Designing a minibinder for a Paenibacillaceae chromosome segregation ATPase

A phenylalanine sits in the middle of this target's helical binding site, its ring touched by both helices of an 86-residue minibinder. The target is a chromosome segregation ATPase from Paenibacillaceae, or possibly one domain of it.

Target sequence: MENLLQQILQEIQRLKEDVRQVNQNQLLLNENQHQMSHQINAIHQSVVRIEDGQPKDIFALLEKIHHNFLDKDAEIAALNKRVFRLETDIEKFNRQ

Starting binder: SGKARQLAQESQELRQEAKGYDEEAMSAAREYQEKKKRAEEAGEDLDEEIAALRKQIKKALRKFVKTMEKLQKVDQQMIDLLEAAS

This is the structural model for those sequences.
């Protein structure tokens, strides 16, 4: 009885930590959404400038987009995997 | 759980597609800069090739943006799913 109660309390604490992690992951995804919107807007402006024939501005902007995409791609892929695992843990808890 | 797996898979596929268009735009931009330099140094008339490369850069960037917009929608669905679960 006492050992079972301790196991249940430990599972509740693990689930509470998982919920905190889910909240942090939501905030990171929202920040990445805002950064992605800024990048999309910058690319739209870049397409207009390509028609104006300003190649040095185009190349500098493409280098920035390329660098930011590589940094964000790895981060977002890791977040998606963590989000999937945390959702599964929450579903198991809700079924109890 | 099937929905979260579907969204994660779709997100990864869109990232691979966006990476392809990013690399295409960068490759065209490098070639564009090389040909402009050669035209200036050698006095070659490469205007038609340079104009074509500008169009390739524009086309690749438009595909990249379209793919990024789809990715935003997929990732927003992931955010919404987490909010509904919390």
């Amino acid at each position: 009885m006492e050992n079972l109660l301790q196991q249940i309390l430990q599972e509740i604490q693990r689930l509470k930590e998982d919920v905190r992690q889910v909240n942090q992951n939501q905030l990171l995804l929202n920040e990445n959404q805002h950064q992605m919107s800024h990048q999309i807007n910058a690319i739209h402006q870049s397409v207009v400038r390509i028609e104006d024939g300003q190649p040095k501005d185009i190349f500098a902007l493409l280098e920035k987009i390329h660098h930011n995409f590589l940094d964000k791609d790895a981060e977002i892929a890791a977040l998606n995997k963590r989000v999937f695992r945390l959702e599964t843990d929450i579903e198991k808890f809700n079924r109890q | 759980s099937g929905k979260a797996r579907q969204l994660a898979q779709e997100s990864q596929e869109l990232r691979q597609e966006a990476k392809g268009y990013d690399e295409e735009a960068m490759s065209a931009a490098r070639e564009y800069q090389e040909k402009k330099k050669r035209a200036e140094e050698a006095g070659e008339d490469l205007d038609e090739e340079i104009a074509a490369l500008r169009k390739q850069i524009k086309k690749a960037l438009r595909k990249f943006v379209k793919t990024m917009e789809k990715l935003q929608k997929v990732d927003q669905q992931m955010i919404d799913l987490l909010e509904a679960a919390s």

That phenylalanine is target Phe69. All structures and outcomes here come from computed models of the interface, not from measurements. Every replacement is in the binder, and each mutant is compared with the parent sequence, meaning the best design so far.

1. With arginine in place of Leu71 and phenylalanine in place of Gln72, how does the binder compare with the parent sequence? Result: it is predicted to bind worse. In the parent, both helix 2 residues touch target Met36, and Gln72 hydrogen-bonds to target Gln33 and Ser37. The mutant cannot be placed reliably, so any penalty from buried charge or lost hydrogen bonds is an inference.

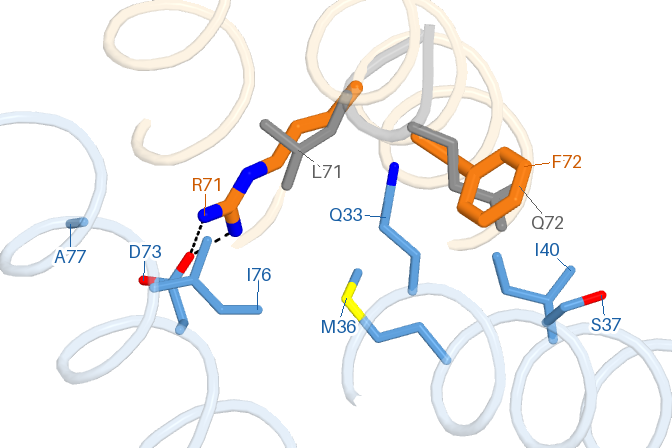
Phenylalanine in place of Gln72 and arginine in place of Leu71 near target Gln33, Met36 and Ser37, with old side chains gray, new ones orange and target residues blue. Dashes in these pictures mark polar contacts in a single prediction; a bond that most other predictions lack is treated as absent in the text.

2. What happens to binding with valine in place of Lys58, isoleucine in place of Val65 and isoleucine in place of Asp75? Result: predicted binding rises greatly, and this mutant becomes the parent sequence. On helix 2, Asp75 only grazes the target, whereas Ile75 rests against target Leu29, Gln33, Met36 and Ile76. Val58 gives up a salt bridge to target Glu51, and position 65 keeps its partners. Exchanging a charge for hydrocarbon beside a mostly nonpolar patch plausibly helps, though no replacement is tested alone.

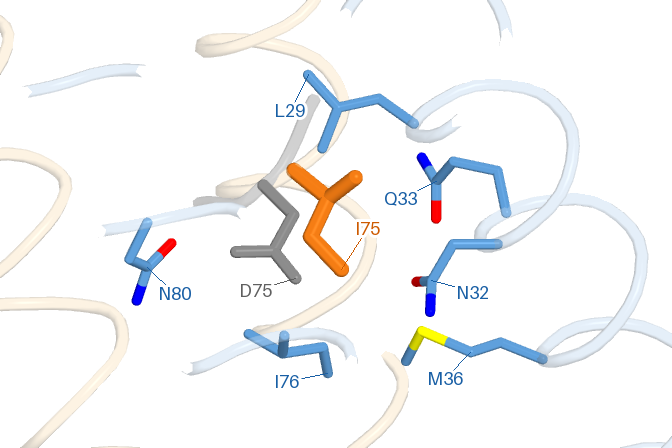
Isoleucine in place of Asp75, near target Leu29, Gln33, Met36 and Ile76.

3. Do asparagine in place of Lys19 and tyrosine in place of Ala29 improve or worsen binding? Result: they worsen it greatly in the model. On helix 1, Asn19 largely loses lysine's contact with target Phe69. Tyr29 stays beside target Phe59 but trades target Leu62 for Ile58. Lost packing, crowding by the new ring, or both could be responsible.

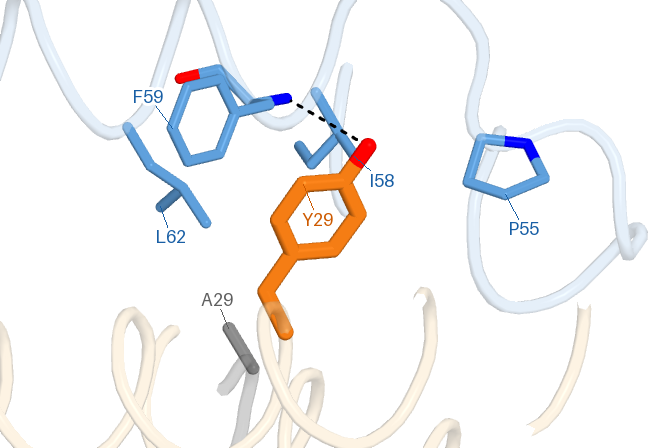
Tyrosine in place of Ala29, near target Ile58, Phe59 and Leu62.

4. How does the binder fare with phenylalanine in place of both Ser1 and Ile57, and leucine in place of Glu69? Result: it is predicted to bind far worse. In the parent, Ile57 on helix 2 meets target Leu62, while the other two residues hardly reach the target. A ring at 57 may be too bulky, but there is no trustworthy model of the complex to show it.

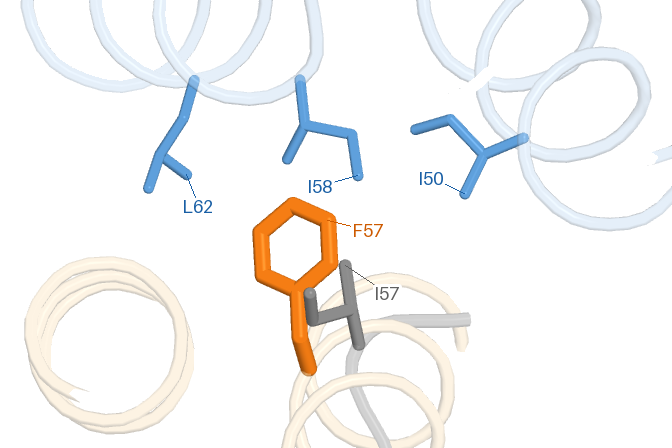
Phenylalanine in place of Ile57, near target Ile50, Ile58 and Leu62.

5. What happens to binding with glycine in place of Ala29? Result: it is predicted to rise, and this mutant becomes the parent sequence. Alanine's methyl group presses on target Phe59 and Leu62, which glycine only brushes. Reduced contact does not itself explain a gain, and glycine usually destabilizes a helix, but the extra room may let helix 1 settle more comfortably.

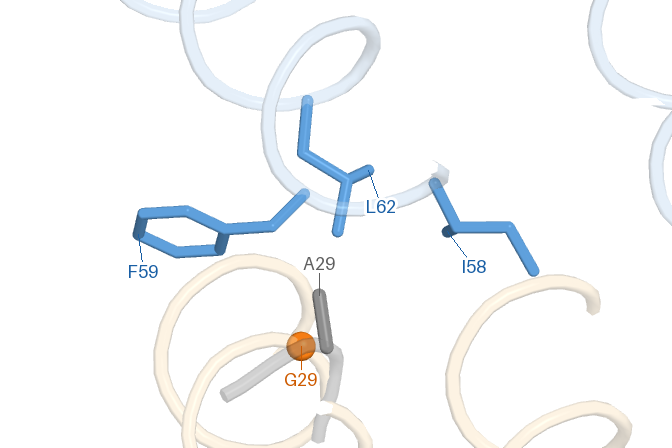
Glycine in place of Ala29, near target Ile58, Phe59 and Leu62.

6. Do histidine in place of Val58 and threonine in place of Ile79 improve or worsen binding? Result: they are predicted to worsen it. His58 adds a hydrogen bond to target Glu51. Farther along helix 2, Thr79 keeps target Leu29 but loses Asn30. The new bond apparently fails to offset more polar side chains beside target Ile50 and Leu29.

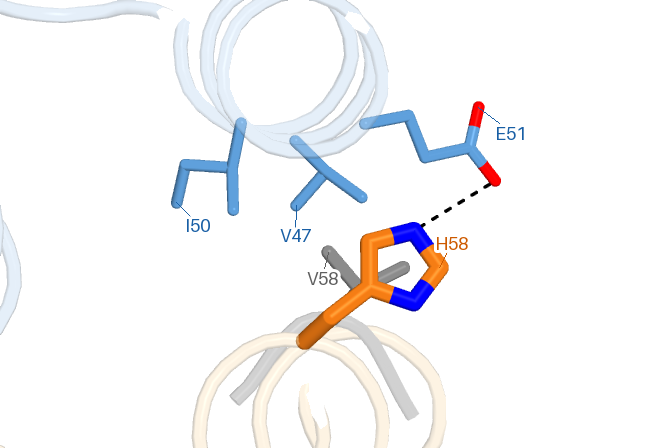
Histidine in place of Val58, near target Val47, Ile50 and Glu51.

7. With glycine in place of the binder's Gln33, how does binding compare with the parent's? Result: it is predicted to be comparable, so the parent stays. This helix 1 glutamine touches target Phe59, while glycine has no lasting partner. That contact seems to contribute little.

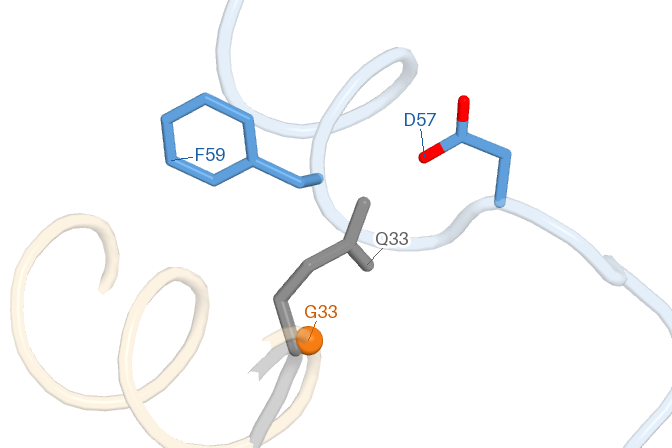
Glycine in place of binder Gln33, near target Asp57 and Phe59.

8. What happens to binding with asparagine in place of Gln72? Result: it is expected to stay put, and the parent is kept. The shorter amide loses the hydrogen bonds to target Gln33 and the contact with Ile40, but still bonds to target Ser37. Keeping that polar link may be enough.

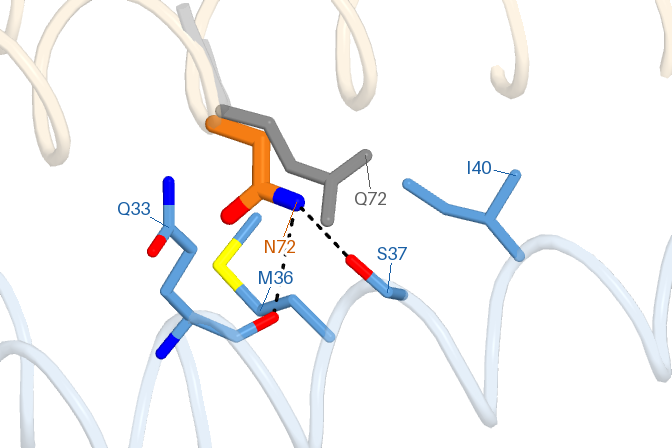
Asparagine in place of Gln72, near target Gln33, Met36, Ser37 and Ile40.

9. Do arginine in place of Lys19 and leucine in place of Gly29 help or hurt? Result: they hurt predicted binding greatly. Arg19 keeps target Phe69 but loses the salt bridge to Asp73. Leu29 meets target Ile58, Phe59 and Leu62, while binder Met26 and Arg30 lose contact with Phe59. As in mutant 3, bulk at 29 may obstruct the fit, although position 19 changes both times.

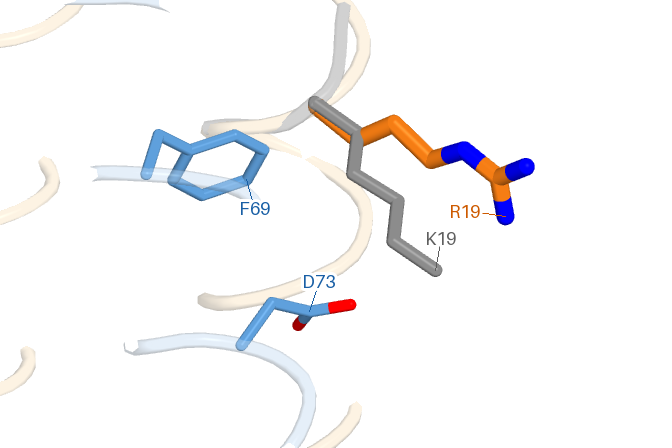
Arginine in place of Lys19, near target Phe69 and Asp73.

10. How does the binder compare after taking arginine in place of Ser1, serine in place of Glu69 and methionine in place of Gln72? Result: it is predicted to bind worse. At the binder's tip, Arg1 loses a backbone hydrogen bond to target Glu87, and Ser69 scarcely reaches target Ile40. Met72 retains the packing but loses the hydrogen bond to target Ser37. Any of these losses could matter.

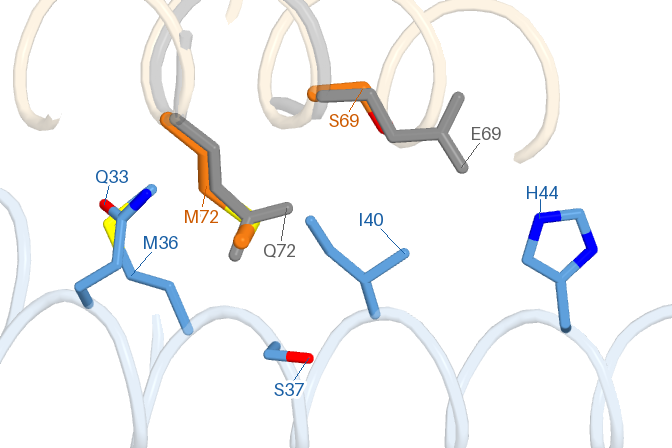
Methionine in place of Gln72 and serine in place of Glu69, near target Gln33, Ser37 and Ile40.

11. What happens with phenylalanine in place of Leu61 and valine in place of Glu69? Result: computed binding goes down. On helix 2, Phe61 keeps target Val47 and Leu62 and adds target Ile50 and Ile65, while Val69 still touches target Ile40. Binder Ile75 loses target Leu29, so the larger ring may shift the helix.

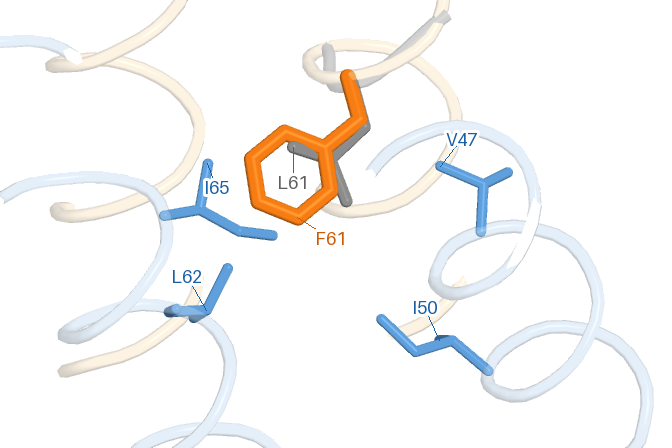
Phenylalanine in place of Leu61, near target Val47, Ile50, Leu62 and Ile65.

12. Does isoleucine in place of Leu61 improve or worsen binding? Result: it is predicted to worsen it. Both isomers touch target Val47 and Leu62, so local contacts leave the difference unexplained. Branching nearer the backbone may fit less well, and the distant salt bridge from binder Lys19 to target Asp73 also disappears.

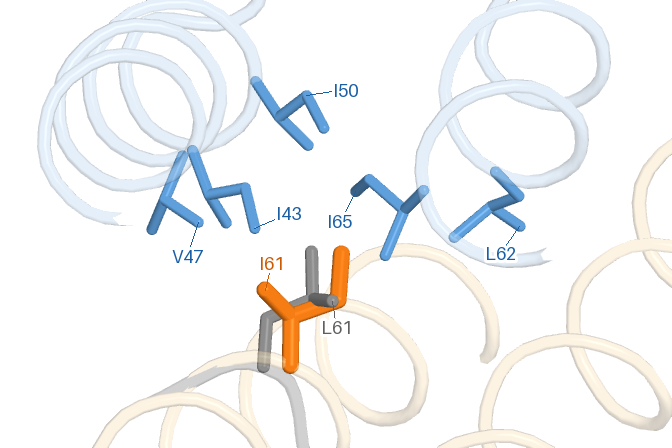
Isoleucine in place of Leu61, near target Ile43, Val47 and Leu62.

13. With arginine in place of Ala8 and valine in place of Ile75, how does the binder compare? Result: it is predicted to bind better and becomes the parent sequence. On helix 1, Ala8 hardly reaches the target, whereas Arg8 lies against target Val83 and Phe84 and forms a salt bridge with Glu87. Val75 keeps target Gln33 and Ile76 but loses Leu29 and Met36, while binder Met78 gains target Leu79, Asn80 and Val83. Either replacement could supply the gain.

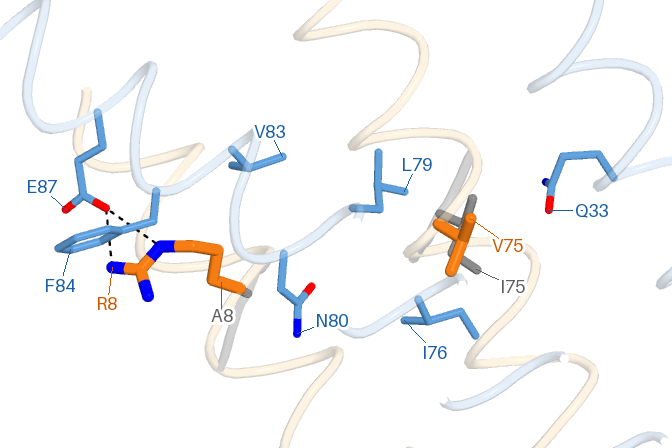
Valine in place of Ile75 and arginine in place of Ala8, near target Ile76, Val83, Phe84 and Glu87.

14. What happens to binding with valine in place of Phe64? Result: it is predicted to fall. From helix 2, the phenylalanine spans target Ile43 and Phe69, but valine reaches only Phe69. Binder Arg8 also loses its salt bridge. A large side chain seems necessary to bridge the target's helices here.

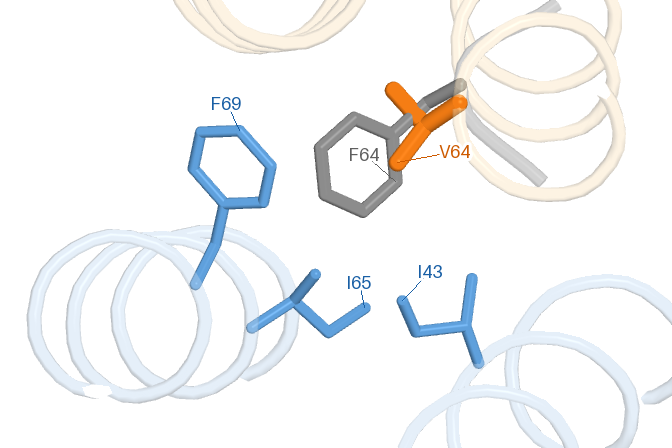
Valine in place of Phe64, near target Ile43, Ile65 and Phe69.

15. Does leucine in place of Arg8 improve or worsen binding? Result: neither; the prediction looks neutral, and arginine stays. Leucine gives up the salt bridge to target Glu87 but covers target Asn80, Val83 and Phe84. Reaching this patch may matter more than carrying a charge.

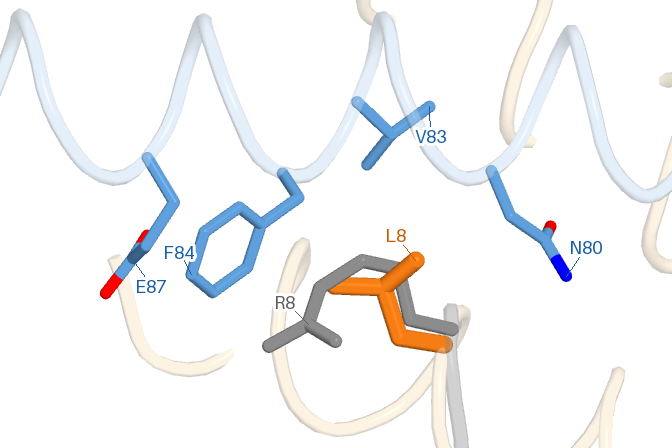
Leucine in place of Arg8, near target Val83, Phe84 and Glu87.

16. How does the binder fare with lysine in place of Arg15, isoleucine in place of Gln72 and valine in place of Leu82? Result: it is predicted to bind far worse. Lys15 on helix 1 keeps the salt bridge to target Asp73 but loses Ile76 and Ala77. Ile72 forfeits the hydrogen bonds to target Gln33 and Ser37, and Val82, near the end of helix 2, loses target Val83 and Leu86. These losses probably add up.

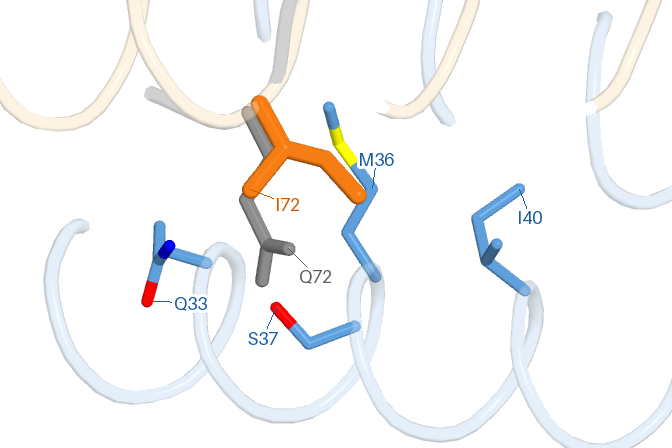
Isoleucine in place of Gln72, near target Gln33, Met36, Ser37 and Ile40.

17. What happens with phenylalanine in place of both binder Gln33 and Ile57, and lysine in place of Leu71? Result: predicted binding drops sharply. In the parent, position 33 touches target Phe59, 57 touches target Leu62, and 71 touches target Met36 and Ile76. The mutant's placement is too uncertain to explain the drop, but bulk at 57 and charge at 71 echo mutants 4 and 1.

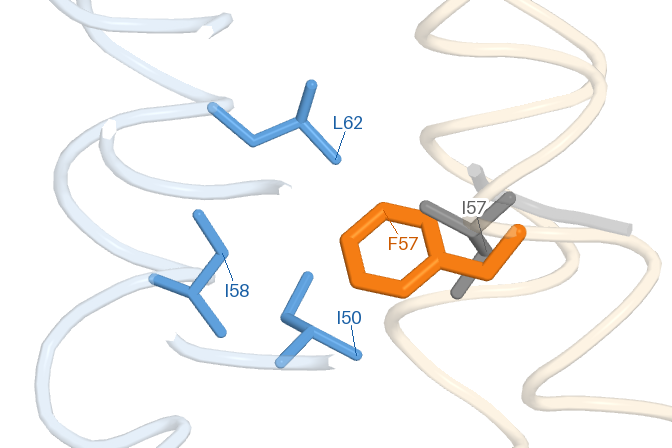
Phenylalanine in place of Ile57, near target Ile50, Ile58 and Leu62.

18. Do phenylalanine in place of Tyr32 and tryptophan in place of Leu71 help or hurt? Result: they hurt modelled binding greatly. Phe32 on helix 1 keeps target Ile58. Trp71 adds target Phe69, but binder Ser11 loses its hydrogen bond to target Asn80, and binder Arg15 leaves target Ile76. The large indole may disturb the fit nearby.

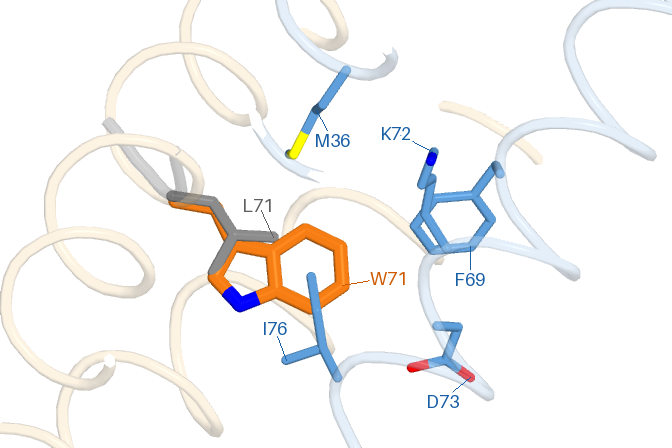
Tryptophan in place of Leu71, near target Met36, Phe69 and Ile76.

19. With histidine in place of Glu69, how does the binder compare with the parent sequence? Result: it is predicted to bind comparably, so glutamate stays. Histidine keeps the contact with target Ile40 and drops a hydrogen bond to target His44, which appears dispensable.

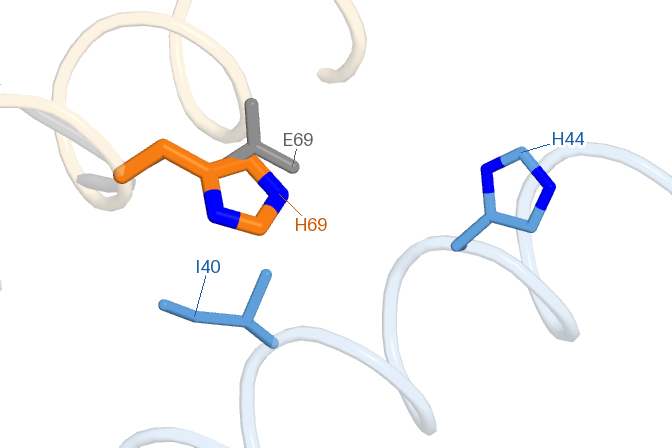
Histidine in place of Glu69, near target Ile40 and His44.

The best design overall is mutant 13, which carries Arg8, Gly29, Val58, Ile65 and Val75. Its interface is modelled with confidence, and it is predicted to bind far better than the starting binder.

Final binder: SGKARQLRQESQELRQEAKGYDEEAMSAGREYQEKKKRAEEAGEDLDEEIAALRKQIVKALRKFIKTMEKLQKVVQQMIDLLEAAS

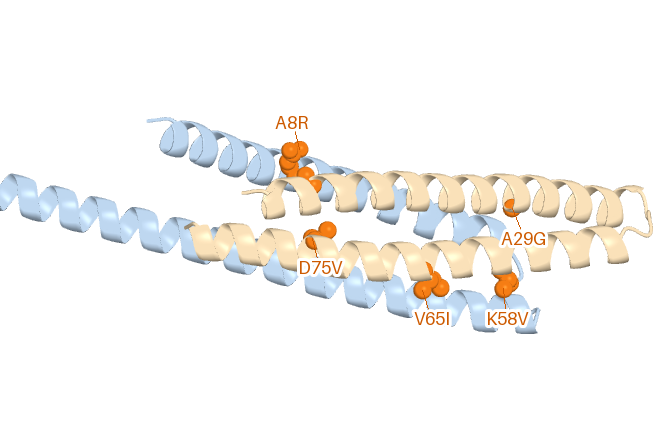
The whole final complex, with the target pale blue, the binder pale orange and side chains that differ from the start as orange spheres.

What does this target want from a binder? The predictions favor a nonpolar stripe along binder helix 2, with each side chain sized to its space. Leu61 fits against target Val47 and Leu62, Phe64 bridges target Ile43 and Phe69, and Leu71 meets target Met36 and Ile76. Valine or isoleucine at 75, with Val58, Ile65, Ile79 and Leu82, extends the binder's stripe, though the evidence for these comes from combined replacements. Position 72 appears to prefer an amide that can hydrogen-bond to target Ser37.

On helix 1, the predictions favor glycine at 29, beside target Phe59 and Leu62. They also suggest arginine or leucine at 8 to reach target Val83 and Phe84, and keeping Arg15 against target Asp73 and Lys19 against target Phe69. They argue against isoleucine at 61 and valine at 64 and, less directly, against bulk at 29, aromatic rings at 57, 61 or 71, charge at 71 or 75, and nonpolar side chains at 72.